The starting design was a 94-residue helical minibinder, modelled against a helix-turn-helix transcriptional regulator from Enterobacterales.

Target sequence: MRELRDDSLIDMKFIMEDSGFSDRYFYKHIQKGNFPPPIKYGRASKWLYGDYQAWKHRHISGIKKAS

Starting binder sequence: QSPAEQAASFIRRLGFHDPPVAEIFEYFLLKALREKGISASVLGKLDLSSPKDKRRIERIVDSAARIVRREGEDTDSAEFFSRMIKRQVRRALQ

Predicted starting complex, target first:
């Protein structure tokens, strides 16, 4: 697959494929202020790859680890 | 090769290339192996294309996911991670 950068634009289909969760899951988190709102490009909803990755990593950091 | 190195290599073979995700998965995978009494060296012997080994991988991953849900302090984060790793493993084994 082609290399993605933090400023690469992705869509909801990408996010659903990467996470395994539905669009309803993510729009619920947008509504709560937990997931970044989309960038509107015409009628399309886009996200920055770096913003999605940062959200994902913050979200899973709640799984506390002791080594 | 240490158990941690064996687990990390196995997780990479399953297509996990995002370091924060892979690190959390490694921790719980090793914990699952300890609970089942399985040596981490078994991971290197599993053939990802073998139907029998695919089922073994799924069972091991299911055990790790159960531990995540049991020990995760934040329920939503634990459910998110548990479902994400199980789905990604199943996709890798298709």
């Amino acid at each position: 697959m082609r290399e993605l950068r933090d400023d690469s634009l992705i869509d909801m289909k990408f996010i659903m494929e990467d996470s395994g969760f539905s669009d309803r899951y993510f729009y619920k988190h947008i509504q709560k202020g937990n997931f970044p709102p989309p960038i509107k490009y015409g009628r399309a909803s886009k996200w920055l790859y770096g913003d999605y990755q940062a959200w994902k990593h913050r979200h899973i950091s709640g799984i506390k680890k002791a080594s | 090769q240490s158990p941690a190195e064996q687990a990390a290599s196995f997780i990479r073979r399953l297509g996990f290339h995002d370091p924060p995700v892979a690190e959390i998965f490694e921790y719980f995978l090793l914990k699952a192996l300890r609970e089942k009494g399985i040596s981490a060296s078994v991971l290197g012997k599993l053939d990802l294309s073998s139907p029998k080994d695919k089922r073994r991988i799924e069972r091991i991953v299911d055990s790790a996911a159960r531990i995540v849900r049991r020990e995760g302090e934040d329920t939503d984060s634990a459910e998110f991670f548990s479902r994400m790793i199980k789905r990604q493993v199943r996709r890798a084994l298709q």

The binder's fifth helix lay across the target, with Phe80 nestled among target residues including Phe21, Tyr25, Trp55 and Ile60. Its second helix met the target's His57, Ile60 and Ile63, and a nearby loop added polar contacts. All structures and outcomes described here are predictions from a structural model and remain unverified by experiment. Each round edited the best binder so far, termed the parent sequence.

Round 1 combined Ala78Phe and Phe81Tyr. Ala78 had grazed the target's Ile63, while Phe81 rested against its Ile60 and Ile63. When these edits were put into the binder, predicted affinity fell sharply. No reliable binding pose emerged; added bulk or a hydroxyl may have been hard to accommodate beside these nonpolar side chains.

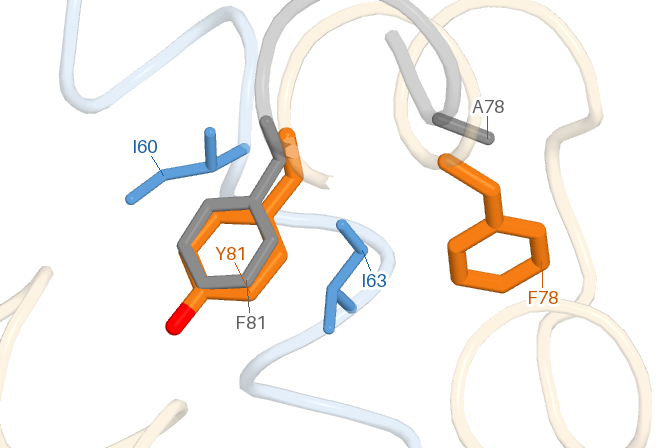
Phe81Tyr and Ala78Phe are shown with old side chains in gray, new ones in orange, and target residues Ile60 and Ile63 in blue. Here and below, any dashes link polar atoms that lie close in one sampled model; the description keeps to bonds found in a majority of the models.

Round 2 paired Ser77Thr with Arg83Leu. Ser77 had hydrogen-bonded to the target's His59 backbone and touched its Ile63, and Arg83 had lain against target Phe21. Put simply, the modelled binder stuck less tightly. Leu83 kept the Phe21 contact, but Thr77 and the binder's Asp76 both lost their bonds to His59, which may explain the decline.

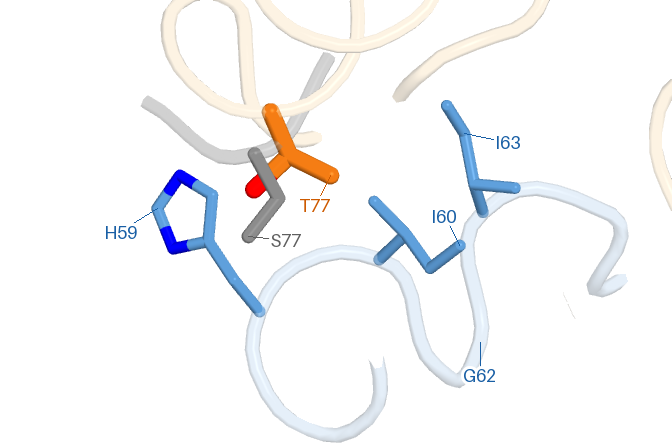
Ser77Thr is shown with target His59, Ile60 and Ile63.

Round 3 introduced Val21Tyr and Ile24Val. Val21 had only brushed the target's Lys56 and Ile60, whereas Ile24 sat against Ile60. For this variant, the predicted strength of binding shrank greatly. The model could not place it confidently, perhaps because tyrosine crowded the interface or valine left it underfilled.

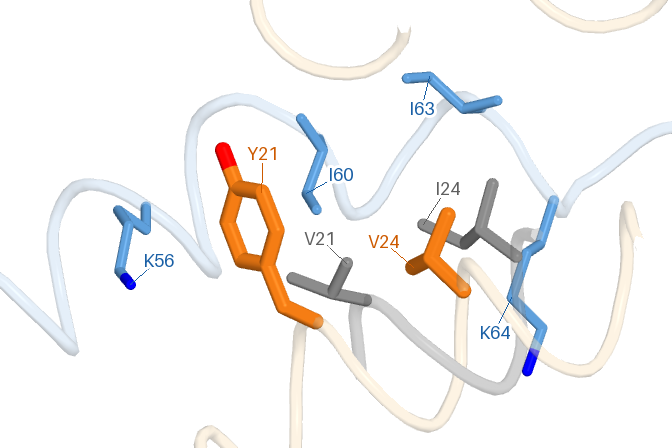
Ile24Val and Val21Tyr are shown with target Lys56, Ile60, Ile63 and Lys64.

Round 4 tested Pro20Leu and Val68Ile. Pro20 had rested on the target's His57, and Val68 had skimmed its Ile63. The prediction placed the pair below the parent sequence. Leu20 reached target Ile60 as well as His57, and Ile68 remained peripheral, so the contacts did not explain the loss.

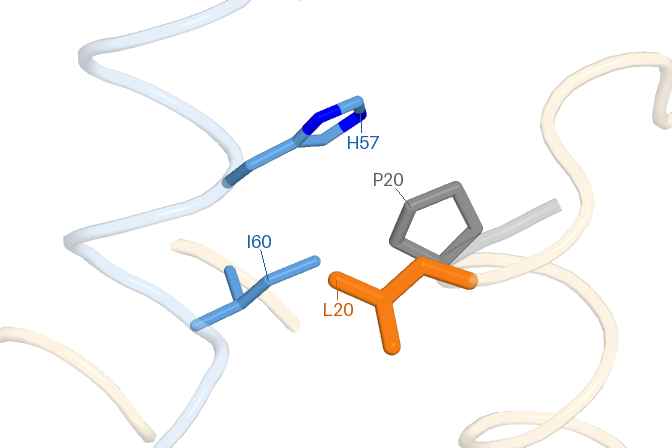
Pro20Leu is shown with target His57 and Ile60.

Round 5 brought Tyr27Ala and Arg34His, at second-helix positions with no stable target contact. With both in place, predicted affinity rose, and the variant became the parent sequence. Neither new residue engaged the target, but the binder's Ile24, Arg83 and Met84 gained contacts with target Ile63, Gly20 and Lys56, respectively. The effect was probably indirect and could not be assigned to either edit.

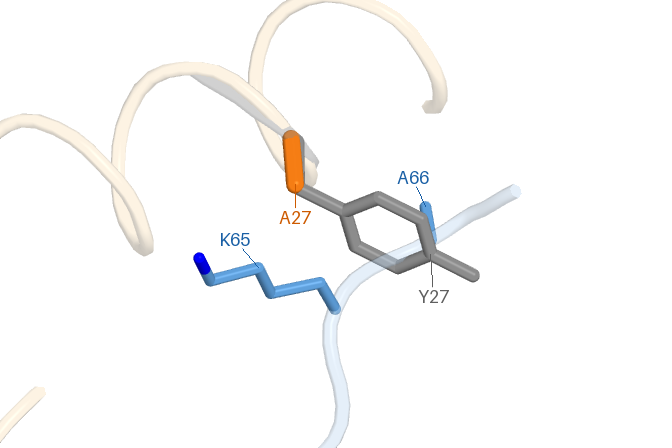
Tyr27Ala is shown with target Lys65 and Ala66.

Round 6 combined Arg83Lys and Gln88Glu. Arg83 had touched the target's Gly20 and Phe21 and hydrogen-bonded to the Gly20 backbone, while Gln88 bonded to the backbone of target Asp18. The edited binder was expected to stick far less tightly. It had no dependable pose. Glutamate lacks glutamine's hydrogen-bond donor and may have been repelled by the target's acidic Glu17 and Asp18, although Lys83 could also have contributed.

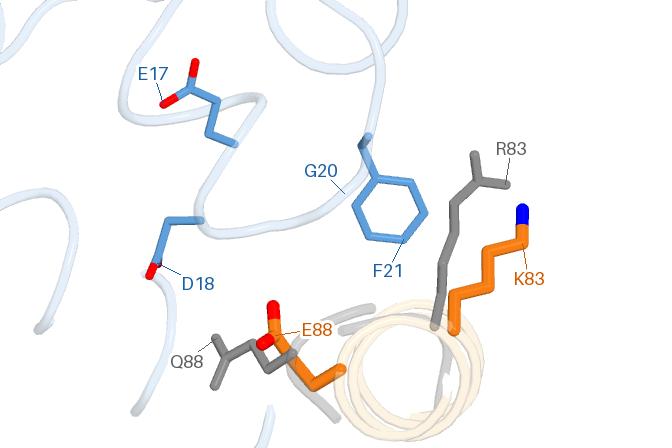
Arg83Lys and Gln88Glu are shown with target Glu17, Asp18, Gly20 and Phe21.

Round 7 paired Asp76Ser with Arg83His. Asp76 had hydrogen-bonded to the target's Tyr25 and His59, and Arg83 still lay on its Gly20 and Phe21. Predicted binding persisted at about the same strength, and the parent sequence was retained. Ser76 kept only the His59 bond, while His83 reproduced arginine's contacts, suggesting that a polar ring could serve there.

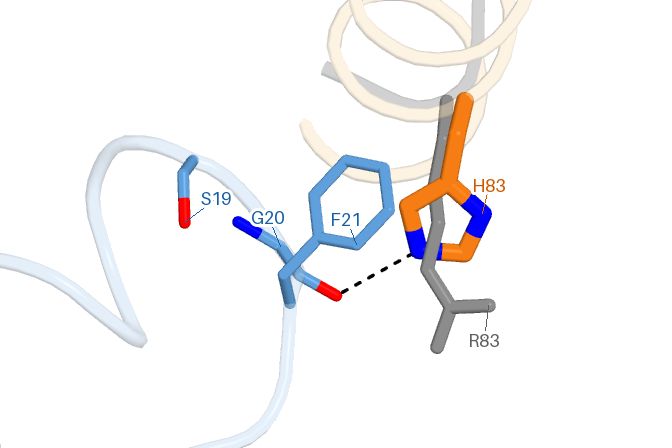
Arg83His is shown with target Ser19, Gly20 and Phe21.

Round 8 made the single edit Arg87Asn, where arginine had leaned on the target's Gly20. The model placed this variant above the parent sequence, which it replaced. Asn87 kept that contact and hydrogen-bonded to the target's Glu17 backbone, while the binder's Gln88 gained a further bond to target Asp18. The short amide seemed well matched to this exposed stretch of backbone.

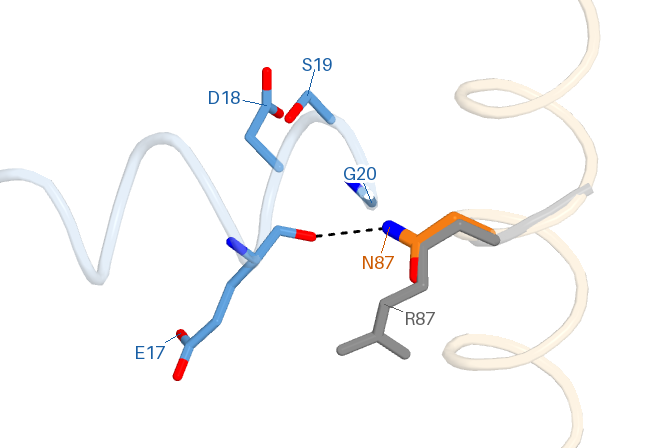
Arg87Asn is shown with target Glu17, Asp18, Ser19 and Gly20.

Round 9 introduced Glu71Met and Arg83Ala. Glu71 had been at the fringe of the target's Ala66, and Arg83 had covered its Gly20 and Phe21. When these edits were made, computed affinity fell. Met71 stayed marginal, Ala83 held only Phe21, and the binder's Gln88 lost its new bond. Reduced coverage of the target loop was a plausible cause.

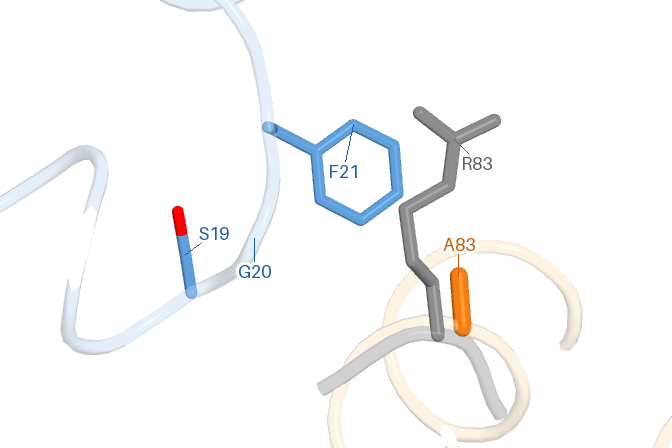
Arg83Ala is shown with target Ser19, Gly20 and Phe21.

Round 10 tested Arg83Gly alone, removing the side chain that lay over target Gly20 and Phe21. In the model, this made the binder stick less tightly. Gly83 merely grazed the target's Ser19 and Phe21. Lost packing probably mattered, as might glycine's tendency to destabilize helices.

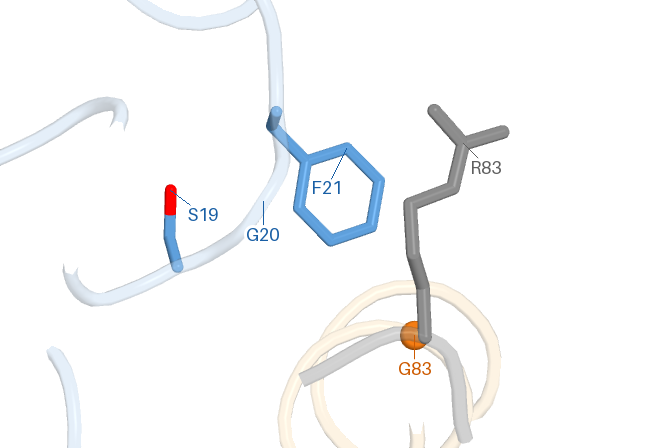
Arg83Gly is shown with target Ser19, Gly20 and Phe21.

Round 11 made the edit Phe80Met. Phe80 had been surrounded by the target's Ser19, Phe21, Tyr25, Phe26, Trp55, Lys56, His59 and Ile60. For this variant, the expected strength of binding shrank dramatically. Met80 retained only Phe21, Trp55 and His59, suggesting that a slender, flexible chain could not fill this aromatic pocket as a flat ring did.

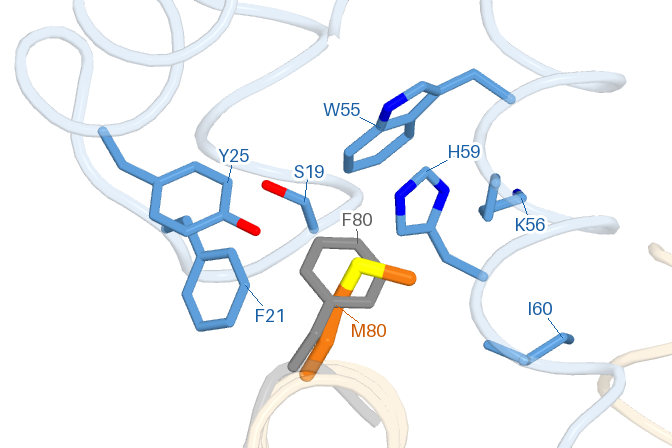
Phe80Met is shown with target residues including Phe21, Tyr25, Trp55 and His59.

Round 12 combined Glu71Trp and Gln88Lys. Glu71 had brushed the target's Ala66, and Gln88 had hydrogen-bonded to target Asp18, including its backbone. The prediction put the pair far below the parent sequence. Trp71 found no lasting contact, and Lys88 scarcely reached Asp18. Opposite charge apparently did not replace the amide's hydrogen bonds, although the tryptophan may have shared responsibility.

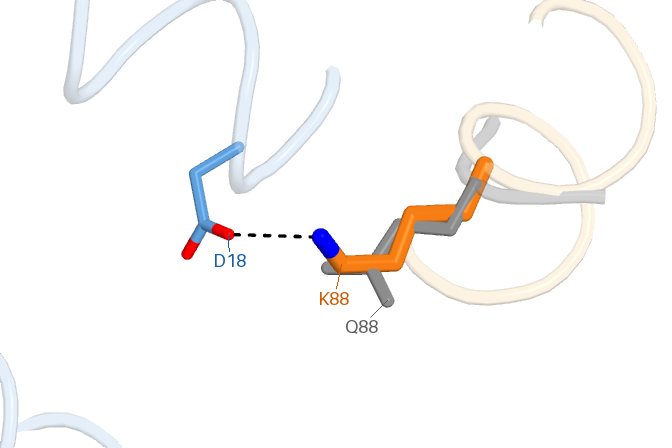
Gln88Lys is shown with target Asp18.

Round 13 tested Met84Gln, where methionine had fitted against the target's Ser19 and Lys56. With this edit in the binder, predicted affinity fell steeply. Gln84 touched those residues only lightly, and the binder's Asp76 lost its hold on target Tyr25 and His29. A polar amide was probably ill suited to a site that methionine had filled through nonpolar packing.

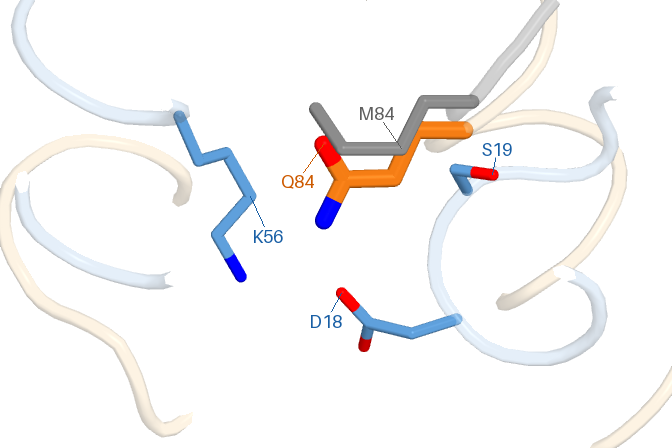
Met84Gln is shown with target Asp18, Ser19 and Lys56.

Round 14 paired Pro20Tyr with Glu71Lys. Pro20 had contacted the target's His57, and Glu71 had skimmed its Ala66. Put simply, the binder was predicted to stick more tightly, and it became the parent sequence. Tyr20 spread across target His57, Ile60 and Lys64, whereas Lys71 remained peripheral. The ring's reach to Lys64, which leucine had not achieved, may have helped, but neither edit was tested alone.

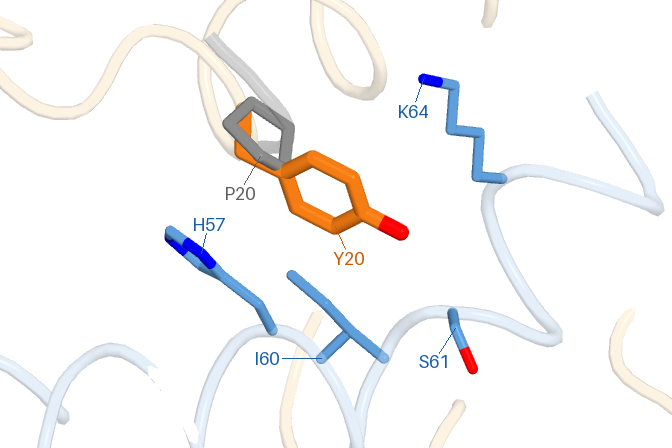
Pro20Tyr is shown with target His57, Ile60, Ser61 and Lys64.

Round 15 introduced Asp18Tyr and Ser77Thr. The binder's Asp18 had formed a salt bridge with target Lys56 and hydrogen bonds with target Gln53 and His57; Ser77 had bonded to the target's His59 backbone. The computed strength of binding shrank severely. No convincing pose was found. Tyrosine could not supply the salt bridge, and threonine had already appeared in a weaker variant, so both may have contributed.

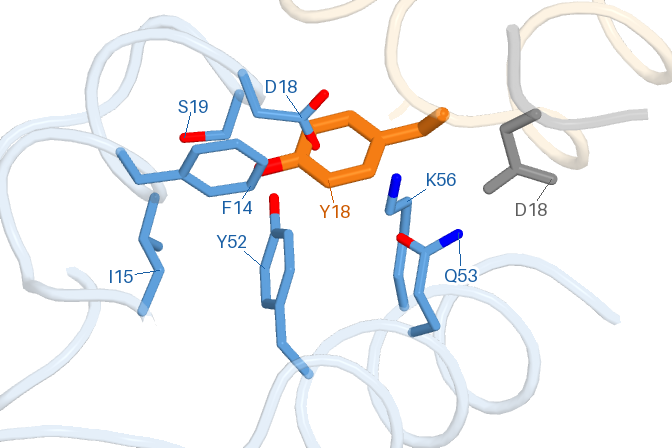
Asp18Tyr is shown with the variant laid onto the earlier design's pose, near target residues including Tyr52, Gln53 and Lys56.

Round 16 combined Tyr20Ser and Ser77Tyr. Tyr20 had spanned the target's His57, Ile60 and Lys64, and Ser77 had sat against its His59 backbone and Ile63. Modelling placed this variant far below the parent sequence. Its pose was unresolved; the edits may have stripped away packing at one site and overcrowded the other.

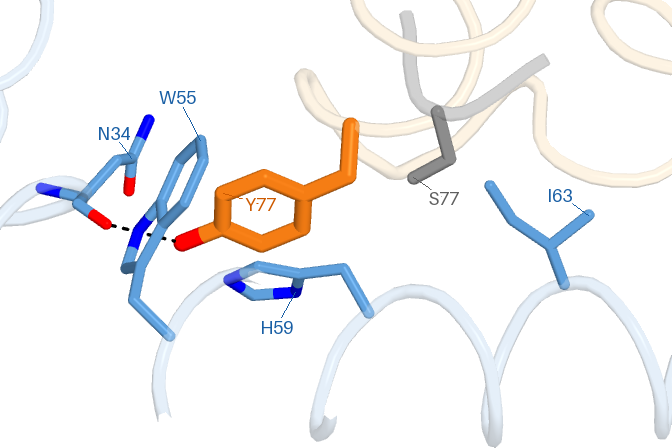
Ser77Tyr is shown with target Asn34, Trp55, His59 and Ile63.

The best design was therefore that of round 14, carrying Pro20Tyr, Tyr27Ala, Arg34His, Glu71Lys and Arg87Asn. It had a confidently modelled interface and was predicted to bind far better than the starting design.

Final binder sequence: QSPAEQAASFIRRLGFHDPYVAEIFEAFLLKALHEKGISASVLGKLDLSSPKDKRRIERIVDSAARIVRRKGEDTDSAEFFSRMIKNQVRRALQ

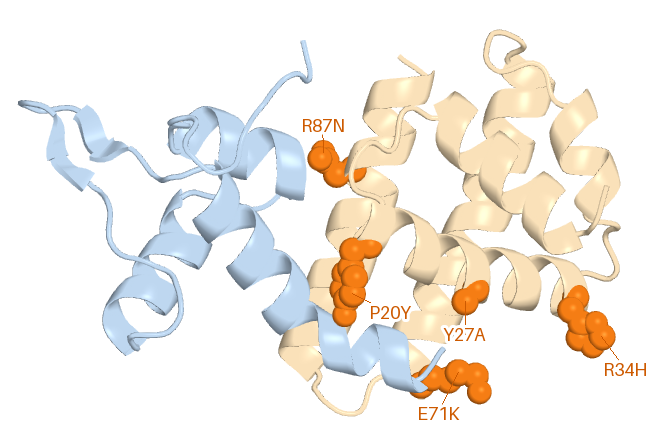
The final complex is shown with the target in pale blue, the binder in pale orange, and side chains that differ from the start as orange spheres.

Overall, the predictions favored a binder that filled the target's aromatic pocket with Phe80 and placed nonpolar Met84 alongside it. Along the target's Glu17 to Phe21 stretch, they favored neutral amides at binder positions 87 and 88, and arginine or possibly histidine at 83. Evidence from paired edits was less certain, but supported binder Ile24 and Phe81 against target Ile60 and Ile63, an aromatic ring at position 20, acidic Asp18 facing target Lys56, and a small serine at 77 beside target His59. The changes to avoid were methionine at 80, glutamine at 84 and glycine at 83, and, more tentatively, a charge at 88 or added bulk at 21, 77 and 78.